The surface covered by this antibody Fv lay on an archaeal protein-L-isoaspartate O-methyltransferase. It comprised a short helix, neighbouring loops, and a pair of strands joined by a glycine-rich turn.

Target sequence: MRSNLDLIAHLFDAGYADARIAEAMRKVDRAQFVPASLTPNAYIDSPLPIGHGQTISAPGVVALMSKLLDVKAGMTVLEIGSGSGYQAAILAELVGKRGKIITIERIEWLSAAAKSNCERAGYKNIEFIHGDGSKGYAKNAPYSRIIVTAAAREVPKALTAQLAEGGKLVIPVGQPYRQDLLVIDKLAGGVLKTERSIPVVFVPLIEGY

Starting design: VH: EVQLVESGGGLVQPGGSLRLSCAASGFNIREFSMHWVRQAPGKGLEWVGLIYLYKGEIIYDPKFQDRATISADNSKNTAYLQMNSLRAEDTAVYYCARIDLSVLAYWGQGTLVTVSS VL: DIQMTQSPSSLSASVGDRVTITCRASRDISDQLNWYQQKPGKAPKVLIYYTDILFEGVPSRFSGSGSGTDYTLTISSLQPEDFATYYCLQNREGPQTFGQGTKVEIK

Here is the predicted structure of the unmutated complex.
């Protein structure tokens, strides 16, 4: 794909994005979230390196996870793993100005880069936290939606505890070379229901976070 | 401020019926599951059921499902428990409660139902 | 239905004592266990949710632990205001079920 519009049209035609996800992604130019040296490759549906062993997720994965998460306007959403800020910016479009995104990144320089990228793109409703995302962020709990963008061996207890009744958590869980994308609903009375969506491959944990 | 106020308790004869009300303020009852819990004198707590208007769900403990009806009127911000075919063992304080963080965090003061001939 | 067995049913203790109350579930409840305190004539008050998370405003002398089917509430140094009845509740599955309660009395 040669443009953001071409990329989004492809994701819509392939079924990774619905109309609402596609509209949000059209407003978030992926080229603004990759290193300048990779701008010619920004619109390929593939992960791209963003430095120090870290990657920006493939646009198709971002679209699919956003669709599964089912974000509504006005929600407060927790993201674990800010990355470049691309997913956070798309979530900010979906929740609108009355909503709020909390995004946690363990790697300090990456958290600062994600903040810079999102501020340059004009987003004012994203709070960037440098810290251990496996403990969630209790200050703003409960969250209507929680998304985890790094592989986990198991679902962190803190995230299910901080999920609001009626909320959804989307998280890749499994072994380093094979994960399933789980969708966890918190039903009436706090009962948890877990569904396996699709197999995915997230990069295994790399030493030196 | 979240508040829950139960009403409609009182003395009834065996075989009678009552409708208990839970008037809520400080939040919209559509957004949270609303639970009924009872406690017979000198006994433990017993979960009766819930209503979750957002999903249109009503869930009962099977012990009560033939005799209890949980409902709500969102326009009055009020949940209800209708109990029919009352027996002496239904004598209890009836509480309503609202969930927060997967726990019944907010409770009313309770309303006493006494079933006696 | 998941049955909750709470023990002991009552205990006597002195101010300053360490008190331990247990709940056993008939099946794995995956840490979805909550603890409540109730004083006579009052509604229950939440202490702990999700096994070991203190609810807002609860003193740190209260703690919870456990996993699977076995769960524990601990009061590290009993205070005069802690003489009450304590209940566990599972919300892993509906119907939600309470333990039968533990009455903590002054010795």
């Amino acid at each position: 794909m040669r443009s953001n519009l071409d990329l989004i049209a492809h994701l819509f035609d392939a079924g990774y994005a619905d109309a609402r996800i596609a509209e949000a992604m059209r407003k978030v130019d992926r080229a603004q979230f990759v290193p300048a040296s990779l701008t010619p490759n920004a619109y390929i549906d593939s992960p791209l390196p963003i430095g120090h062993g870290q990657t920006i997720s493939a646009p198709g994965v971002v679209a699919l996870m956003s669709k599964l998460l089912d974000v509504k306007a006005g929600m407060t959403v927790l993201e674990i793993g800010s990355g470049s800020g691309y997913q956070a910016a798309i979530l900010a479009e979906l929740v609108g100005k009355r909503g709020k995104i909390i995004t946690i990144e363990r790697i300090e320089w990456l958290s600062a880069a994600a903040k810079s990228n999102c501020e340059r793109a004009g987003y004012k409703n994203i709070e960037f936290i440098h810290g251990d995302g496996s403990k969630g962020y209790a200050k703003n709990a409960p969250y209507s939606r929680i998304i985890v963008t790094a592989a986990a061996r198991e679902v962190p207890k803190a995230l299910t505890a901080q999920l609001a009744e009626g909320g959804k958590l989307v998280i890749p869980v499994g072994q380093p070379y094979r994960q399933d994308l789980l969708v966890i609903d918190k039903l009436a009375g706090g009962v948890l229901k877990t569904e396996r969506s699709i197999p995915v491959v997230f990069v295994p944990l790399i030493e030196g976070y | 401020e979240v508040q829950l106020v139960e009403s409609g308790g009182g003395l009834v004869q065996p075989g009678g019926s009552l409708r208990l009300s839970c008037a809520a303020s400080g939040f919209n009852i559509r957004e949270f599951s609303m639970h009924w819990v009872r406690q017979a004198p000198g006994k433990g707590l017993e979960w009766v059921g819930l209503i979750y208007l957002y999903k249109g769900e009503i869930i009962y403990d099977p012990k009560f499902q033939d005799r209890a009806t949980i409902s709500a009127d969102n326009s009055k911000n009020t949940a209800y428990l209708q109990m029919n075919s009352l027996r002496a063992e239904d004598t209890a304080v009836y509480y309503c409660a609202r969930i927060d963080l997967s726990v019944l965090a907010y409770w009313g003061q309770g309303t006493l139902v006494t079933v006696s001939s | 239905d998941i049955q909750m067995t709470q023990s002991p049913s009552s205990l006597s203790a002195s101010v300053g004592d360490r008190v331990t109350i247990t709940c056993r579930a008939s099946r794995d409840i995956s840490d979805q266990l909550n603890w409540y305190q109730q004083k006579p004539g009052k509604a229950p008050k939440v202490l702990i949710y999700y096994t070991d998370i203190l609810f807002e405003g609860v003193p740190s002398r209260f703690s919870g632990s456990g996993s699977g089917t076995d769960y524990t509430l601990t009061i590290s140094s009993l205070q005069p205001e802690d003489f009450a009845t304590y209940y566990c509740l599972q919300n892993r599955e509906g119907p939600q079920t309470f333990g039968q309660g533990t009455k903590v009395e002054i010795k």

Residues are numbered sequentially along each chain, without an antibody numbering scheme. Every structure and binding outcome described here was computed, not measured.

In the starting model, the heavy chain met target Pro142, Glu165, Lys186, Ala188 and Gly189. The light chain engaged the helix at Lys157, Thr160 and Ala161, along with the backbone of Gly189 and Gly190 and the side chain of Leu192. Each candidate was compared with the template, the best design up to that point.

The first candidate combined heavy-chain Glu31→Asn, Met34→Ile and Leu101→Tyr, and was a probable wash in predicted binding. Tyr101 kept the leucine's contact with target Pro142, and also lay against Ala141 and hydrogen-bonded to its backbone. Asn31 gave up a faint contact with Glu165, while position 34 had no lasting contact in either form. The added interactions brought no net benefit, and the template stood.

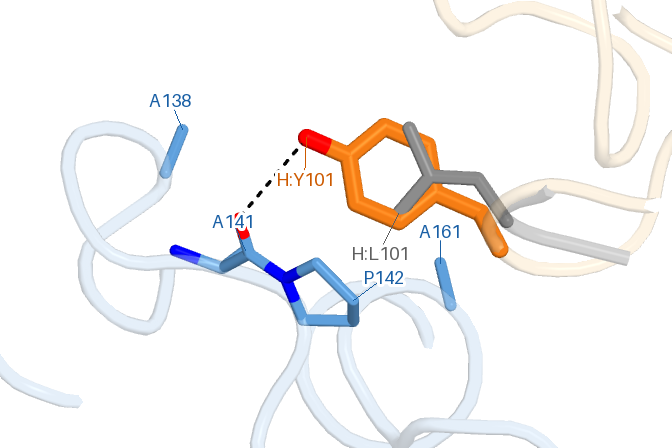
Heavy-chain Leu101→Tyr near target Ala141 and Pro142, with the old side chain in gray, the new one in orange and target residues in blue. These views use one predicted model apiece and draw its polar contacts as dashes; only those that persist from model to model count as bonds in the text.

The next candidate carried light-chain Gln32→His and Arg92→Tyr. Relative to the template, its predicted affinity was lowered. In CDR-L1, Gln32 had hydrogen-bonded to the backbone of target Gly190 while resting on Leu192, and histidine kept only the packing. Position 92 remained marginal, grazing Val191 but no longer Leu192. A rigid imidazole may not reach where a flexible amide does, although neither mutation was tested alone. Both were discarded.

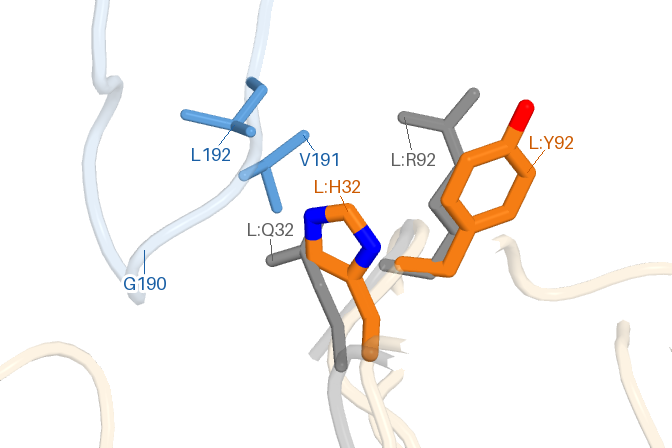
Light-chain Gln32→His and Arg92→Tyr beside target Gly190, Val191 and Leu192.

With light-chain Asp52→Val, Ile53→Tyr and Gln96→Tyr, the modelled grip on the target loosened. Valine removed a salt bridge to target Lys157. Tyr53 gained a hydrogen bond to the Ala158 backbone and packed against Ala158 and Ala161. Tyr96 traded the glutamine's bond to the Gly189 backbone for one to Ala188, and leaned on Gly189 and Val191. The new aromatic contacts apparently did not repay the loss of the original polar ones, and the template was kept.

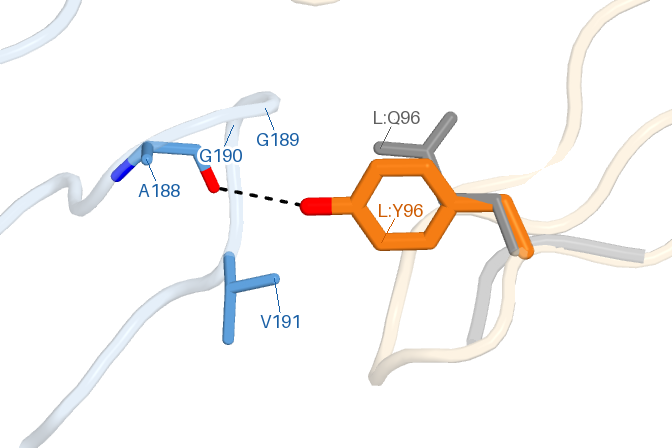
Light-chain Gln96→Tyr at the target turn from Ala188 to Val191.

Against the same baseline, heavy-chain Phe32→Gln with light-chain Asn91→Ser lowered predicted affinity. Asn91, in CDR-L3, had hydrogen-bonded to the Gly189 backbone, whereas the shorter serine only skimmed the turn. Heavy-chain position 32 stayed peripheral. Elsewhere, light-chain Tyr50 gained contact with target Leu192, and heavy-chain Leu101 left Pro142. The missing bond to the turn was a plausible cause, and the pair was dropped.

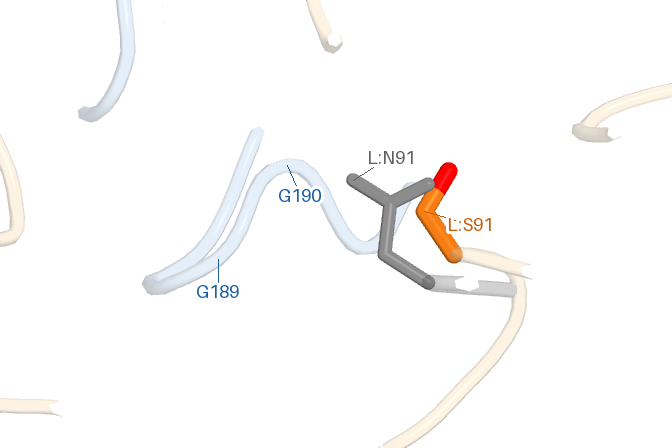
Light-chain Asn91→Ser next to target Gly189 and Gly190.

Heavy-chain Ser33→Thr and Tyr52→Gly, together with light-chain Tyr50→Trp, amounted to a probable severe impairment of predicted binding. No reliable complex emerged, so only the former contacts could be examined. Ser33 had hydrogen-bonded to target Glu165, Tyr52 had covered Glu165 and Ala188, and Tyr50 had lain along the helix. Glycine removed a ring while the other mutations added bulk, but their effects could not be separated. The template remained.

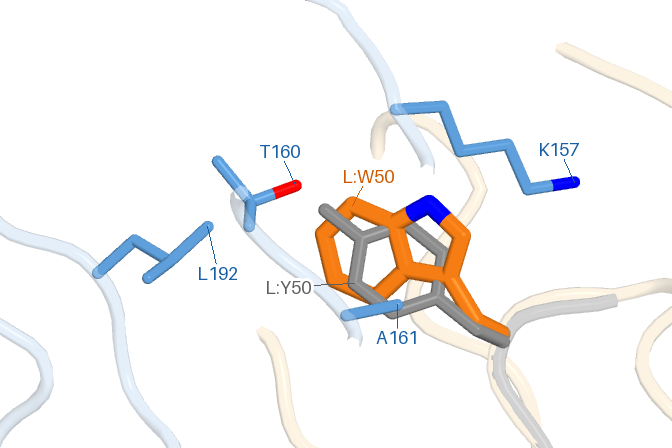
Light-chain Tyr50→Trp, superimposed on the template's pose, with target Lys157, Thr160, Ala161 and Leu192.

Another candidate joined heavy-chain Ser33→Thr and Leu50→Phe to light-chain Asp31→Leu. Its expected affinity fell far below the template's, and the model could not place it with confidence. Leu50 had rested on target Ala188, and Asp31 had formed a salt bridge with Lys157. Crowding by phenylalanine or by the threonine methyl group could have contributed, as could a hydrophobic leucine beside the lysine. None was retained.

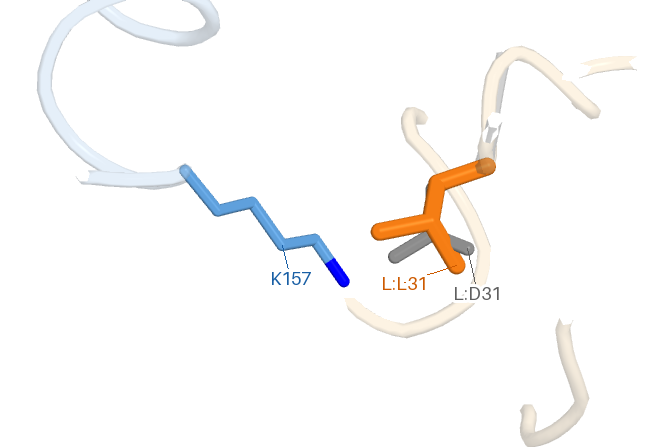
Light-chain Asp31→Leu, superimposed on the template's pose, near target Lys157.

The predicted grip of the variant with heavy-chain Ser33→Asn and light-chain Ile53→Thr loosened sharply, again without a dependable pose. Ile53 had only brushed target Ala161, so suspicion fell mainly on position 33 in CDR-H1. Serine had engaged Glu165 through both backbone and side chain, and asparagine, though polar, may have been too large for that arrangement. The template was unchanged.

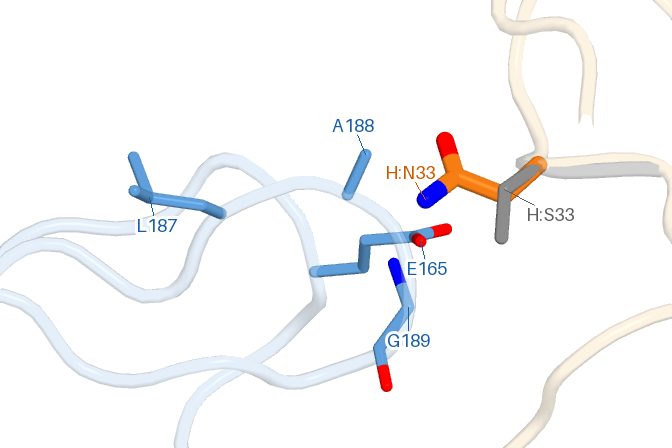
Heavy-chain Ser33→Asn, superimposed on the template's pose, among target Glu165, Ala188 and Gly189.

With the template as the baseline, light-chain Gly94→Leu raised predicted affinity. Lacking a side chain, this CDR-L3 glycine had scarcely reached target Val191, whereas leucine packed against it. The gain belonged to this single mutation, and probably came from covering an exposed hydrophobic side chain without sacrificing a polar contact. This candidate became the template.

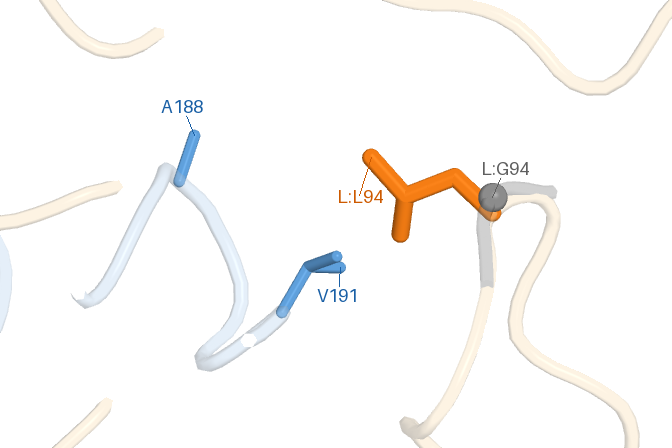
Light-chain Gly94→Leu near target Ala188 and Val191.

Light-chain Tyr50→Leu was a probable impairment of predicted binding. In CDR-L2, the tyrosine had spanned target Lys157, Thr160 and Ala161, with hydrogen bonds to Lys157 and Thr160. Leucine kept only the Ala161 contact. Light-chain Tyr49 and Ile53 picked up contacts with the helix, while heavy-chain Leu101 lost Pro142. The helix seemed to need the tyrosine's broad ring and hydroxyl, and Tyr50 stayed.

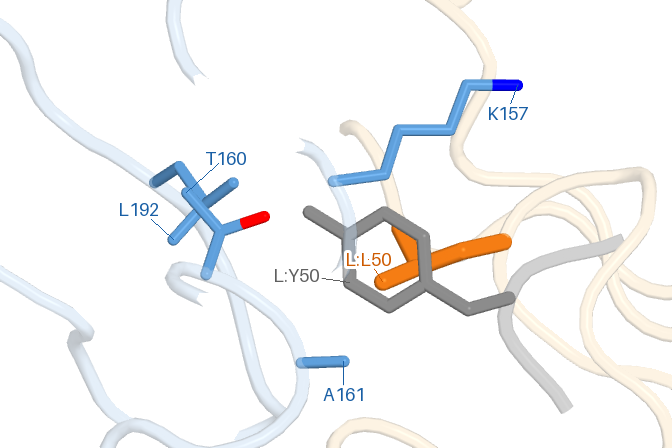
Light-chain Tyr50→Leu against target Lys157, Thr160 and Ala161.

Next came heavy-chain Ser33→Phe and Ser102→Arg with light-chain Tyr50→Lys. Relative to the template, computed affinity was greatly lowered, and no trustworthy pose was found. Phenylalanine could not supply the serine's side-chain bond to target Glu165. The other mutations put positive charge where Ser102 had bonded to Lys186 and Tyr50 had met Lys157. Bulk and charge repulsion were both possible causes, and the candidate was set aside.

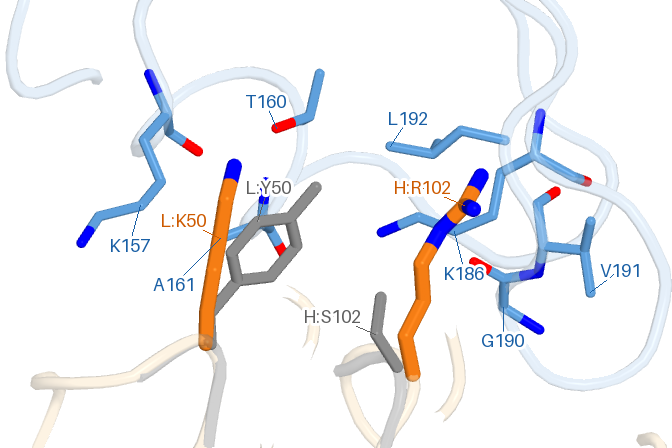
Heavy-chain Ser102→Arg and light-chain Tyr50→Lys, superimposed on the template's pose, with target Lys157, Thr160, Ala161 and Lys186.

With heavy-chain Phe32→His and light-chain Arg92→Phe, the modelled grip neither tightened nor loosened. Position 32 grazed target Glu165 before and after, and position 92 grazed Val191 while losing its faint contact with Leu192. Both appeared to be tolerant rim positions. This made light-chain Gln32→His and Asn91→Ser the likelier causes of the earlier paired losses. The template was retained.

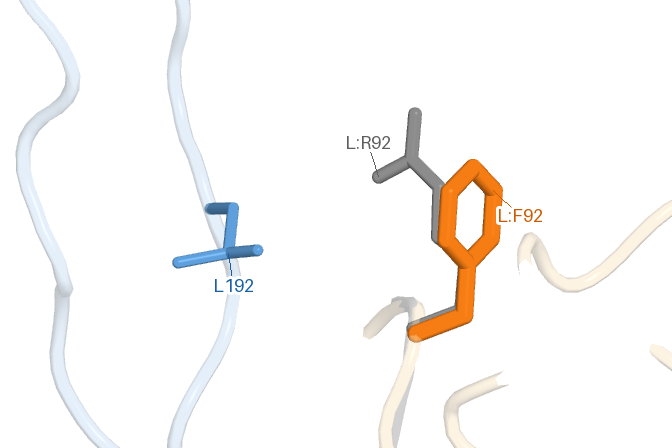
Light-chain Arg92→Phe near target Leu192.

Compared with that template, heavy-chain Ile99→Leu and Leu101→Arg raised predicted affinity. Both lay in CDR-H3. Leu99 packed against target Glu165 and Gly189, as isoleucine had. Arg101 kept the Pro142 contact but lost one with Ala141 that leucine made in this template. The contacts did not explain the gain, and neither mutation could be credited alone. Both passed into the new template.

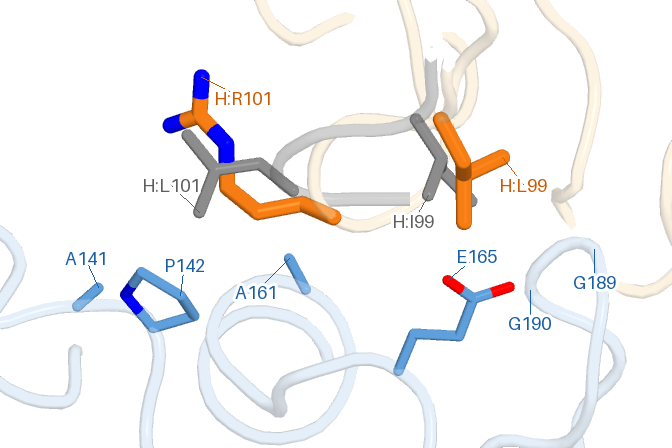
Heavy-chain Ile99→Leu and Leu101→Arg among target Ala141, Pro142, Glu165 and Gly189.

Heavy-chain Tyr52→Phe, Ser102→Ala and Val103→Ala were a probable improvement in predicted binding. In CDR-H2, Phe52 gave up the tyrosine's hydrogen bond to the Glu165 backbone, but still covered Glu165 and Ala188 and now reached Gly166. Ala102 lost the bond to Lys186, and position 103 stayed off the target. Meanwhile, heavy-chain Ser33 gained a bond to the Gly189 backbone, heavy-chain Arg101 met Ala161, and light-chain Ile53 met Lys157. The smaller side chains may together have let the Fv settle more closely. All three were carried forward.

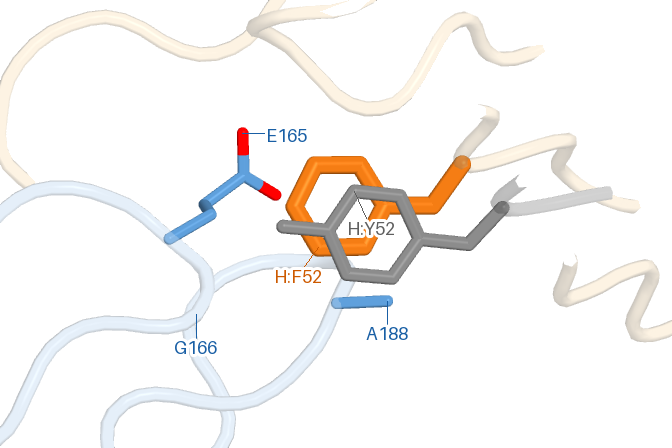
Heavy-chain Tyr52→Phe over target Glu165, Gly166 and Ala188.

A further candidate bore heavy-chain Leu50→Val and Tyr54→Gln with light-chain Asp31→Gly. Its predicted affinity was neither raised nor lowered. Val50 lost contact with target Ala188, which heavy-chain Ser33 now touched, and Gln54 stayed at the fringe near Glu165 and Gly166. Gly31 abolished a salt bridge to Lys157, perhaps tolerably because light-chain Asp52 remained. Loss of that bridge alone was therefore unlikely to explain the earlier collapse involving Asp31→Leu. The template stood.

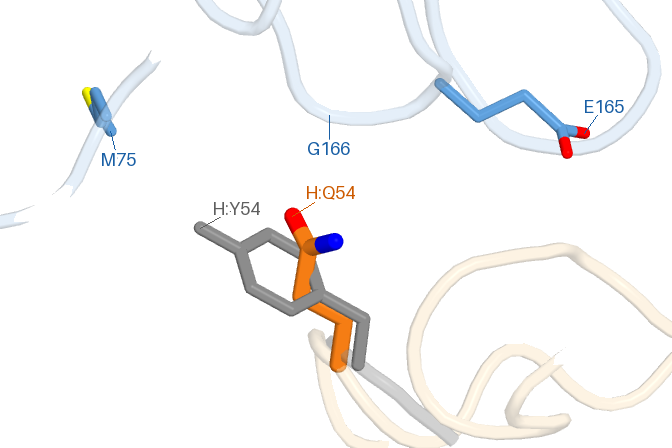
Heavy-chain Tyr54→Gln near target Met75, Glu165 and Gly166.

With heavy-chain Phe52→Asp and Leu99→Tyr plus light-chain Glu93→Ser, the predicted grip loosened drastically, leaving no credible pose. Aspartate replaced a packing ring with a negative charge near target Glu165, and tyrosine may have overfilled the leucine's place against Glu165 and Gly189. Glu93 had made only glancing contact with Val191, so the heavy-chain mutations were the likelier causes. The candidate was rejected.

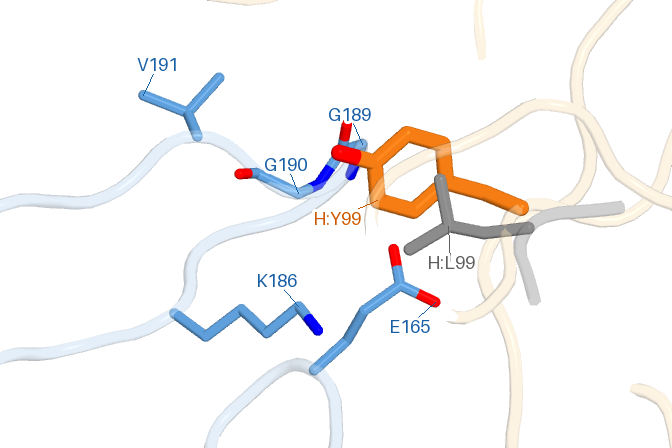
Heavy-chain Leu99→Tyr, superimposed on the template's pose, with target Glu165, Lys186 and Gly189.

The best design overall thus carried light-chain Gly94→Leu and heavy-chain Tyr52→Phe, Ile99→Leu, Leu101→Arg, Ser102→Ala and Val103→Ala. It was predicted to bind far better than the starting Fv, with a confidently modelled interface.

Final design: VH: EVQLVESGGGLVQPGGSLRLSCAASGFNIREFSMHWVRQAPGKGLEWVGLIFLYKGEIIYDPKFQDRATISADNSKNTAYLQMNSLRAEDTAVYYCARLDRAALAYWGQGTLVTVSS VL: DIQMTQSPSSLSASVGDRVTITCRASRDISDQLNWYQQKPGKAPKVLIYYTDILFEGVPSRFSGSGSGTDYTLTISSLQPEDFATYYCLQNRELPQTFGQGTKVEIK

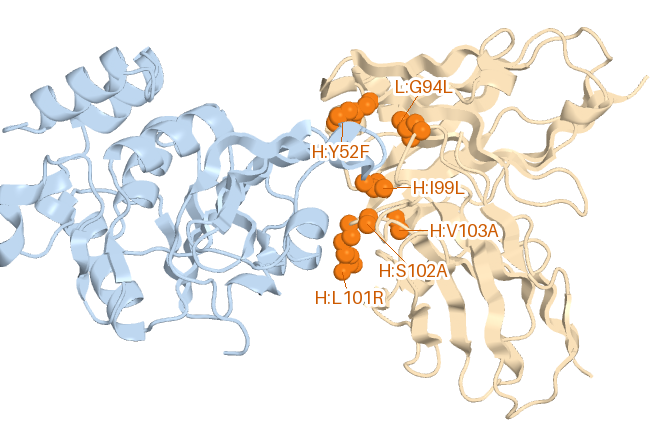
The final complex, with the target in pale blue, the binder in pale orange and side chains that differ from the start as orange spheres.

Around target Glu165 and Ala188, the predictions favored a small serine at heavy-chain 33, an aromatic ring at heavy-chain 52 and an aliphatic side chain at heavy-chain 99. Heavy-chain Arg101 also belonged to the favored design, packing against Ala161 and bonding to Lys186 through its backbone. The exposed backbone at Gly189 and Gly190 was best served by the amides of light-chain Gln32, Asn91 and Gln96, with light-chain Leu94 covering Val191. Along the helix, the models preferred light-chain Tyr50, with light-chain Asp52 paired to Lys157.

They disfavored trading that tyrosine or those amides for other side chains. Every candidate that replaced heavy-chain Ser33 lost its predicted pose, though always alongside other mutations. On similarly indirect evidence, the predictions argued against extra bulk at heavy-chain 99, an acid facing Glu165, and positive charge beside Lys157 or Lys186.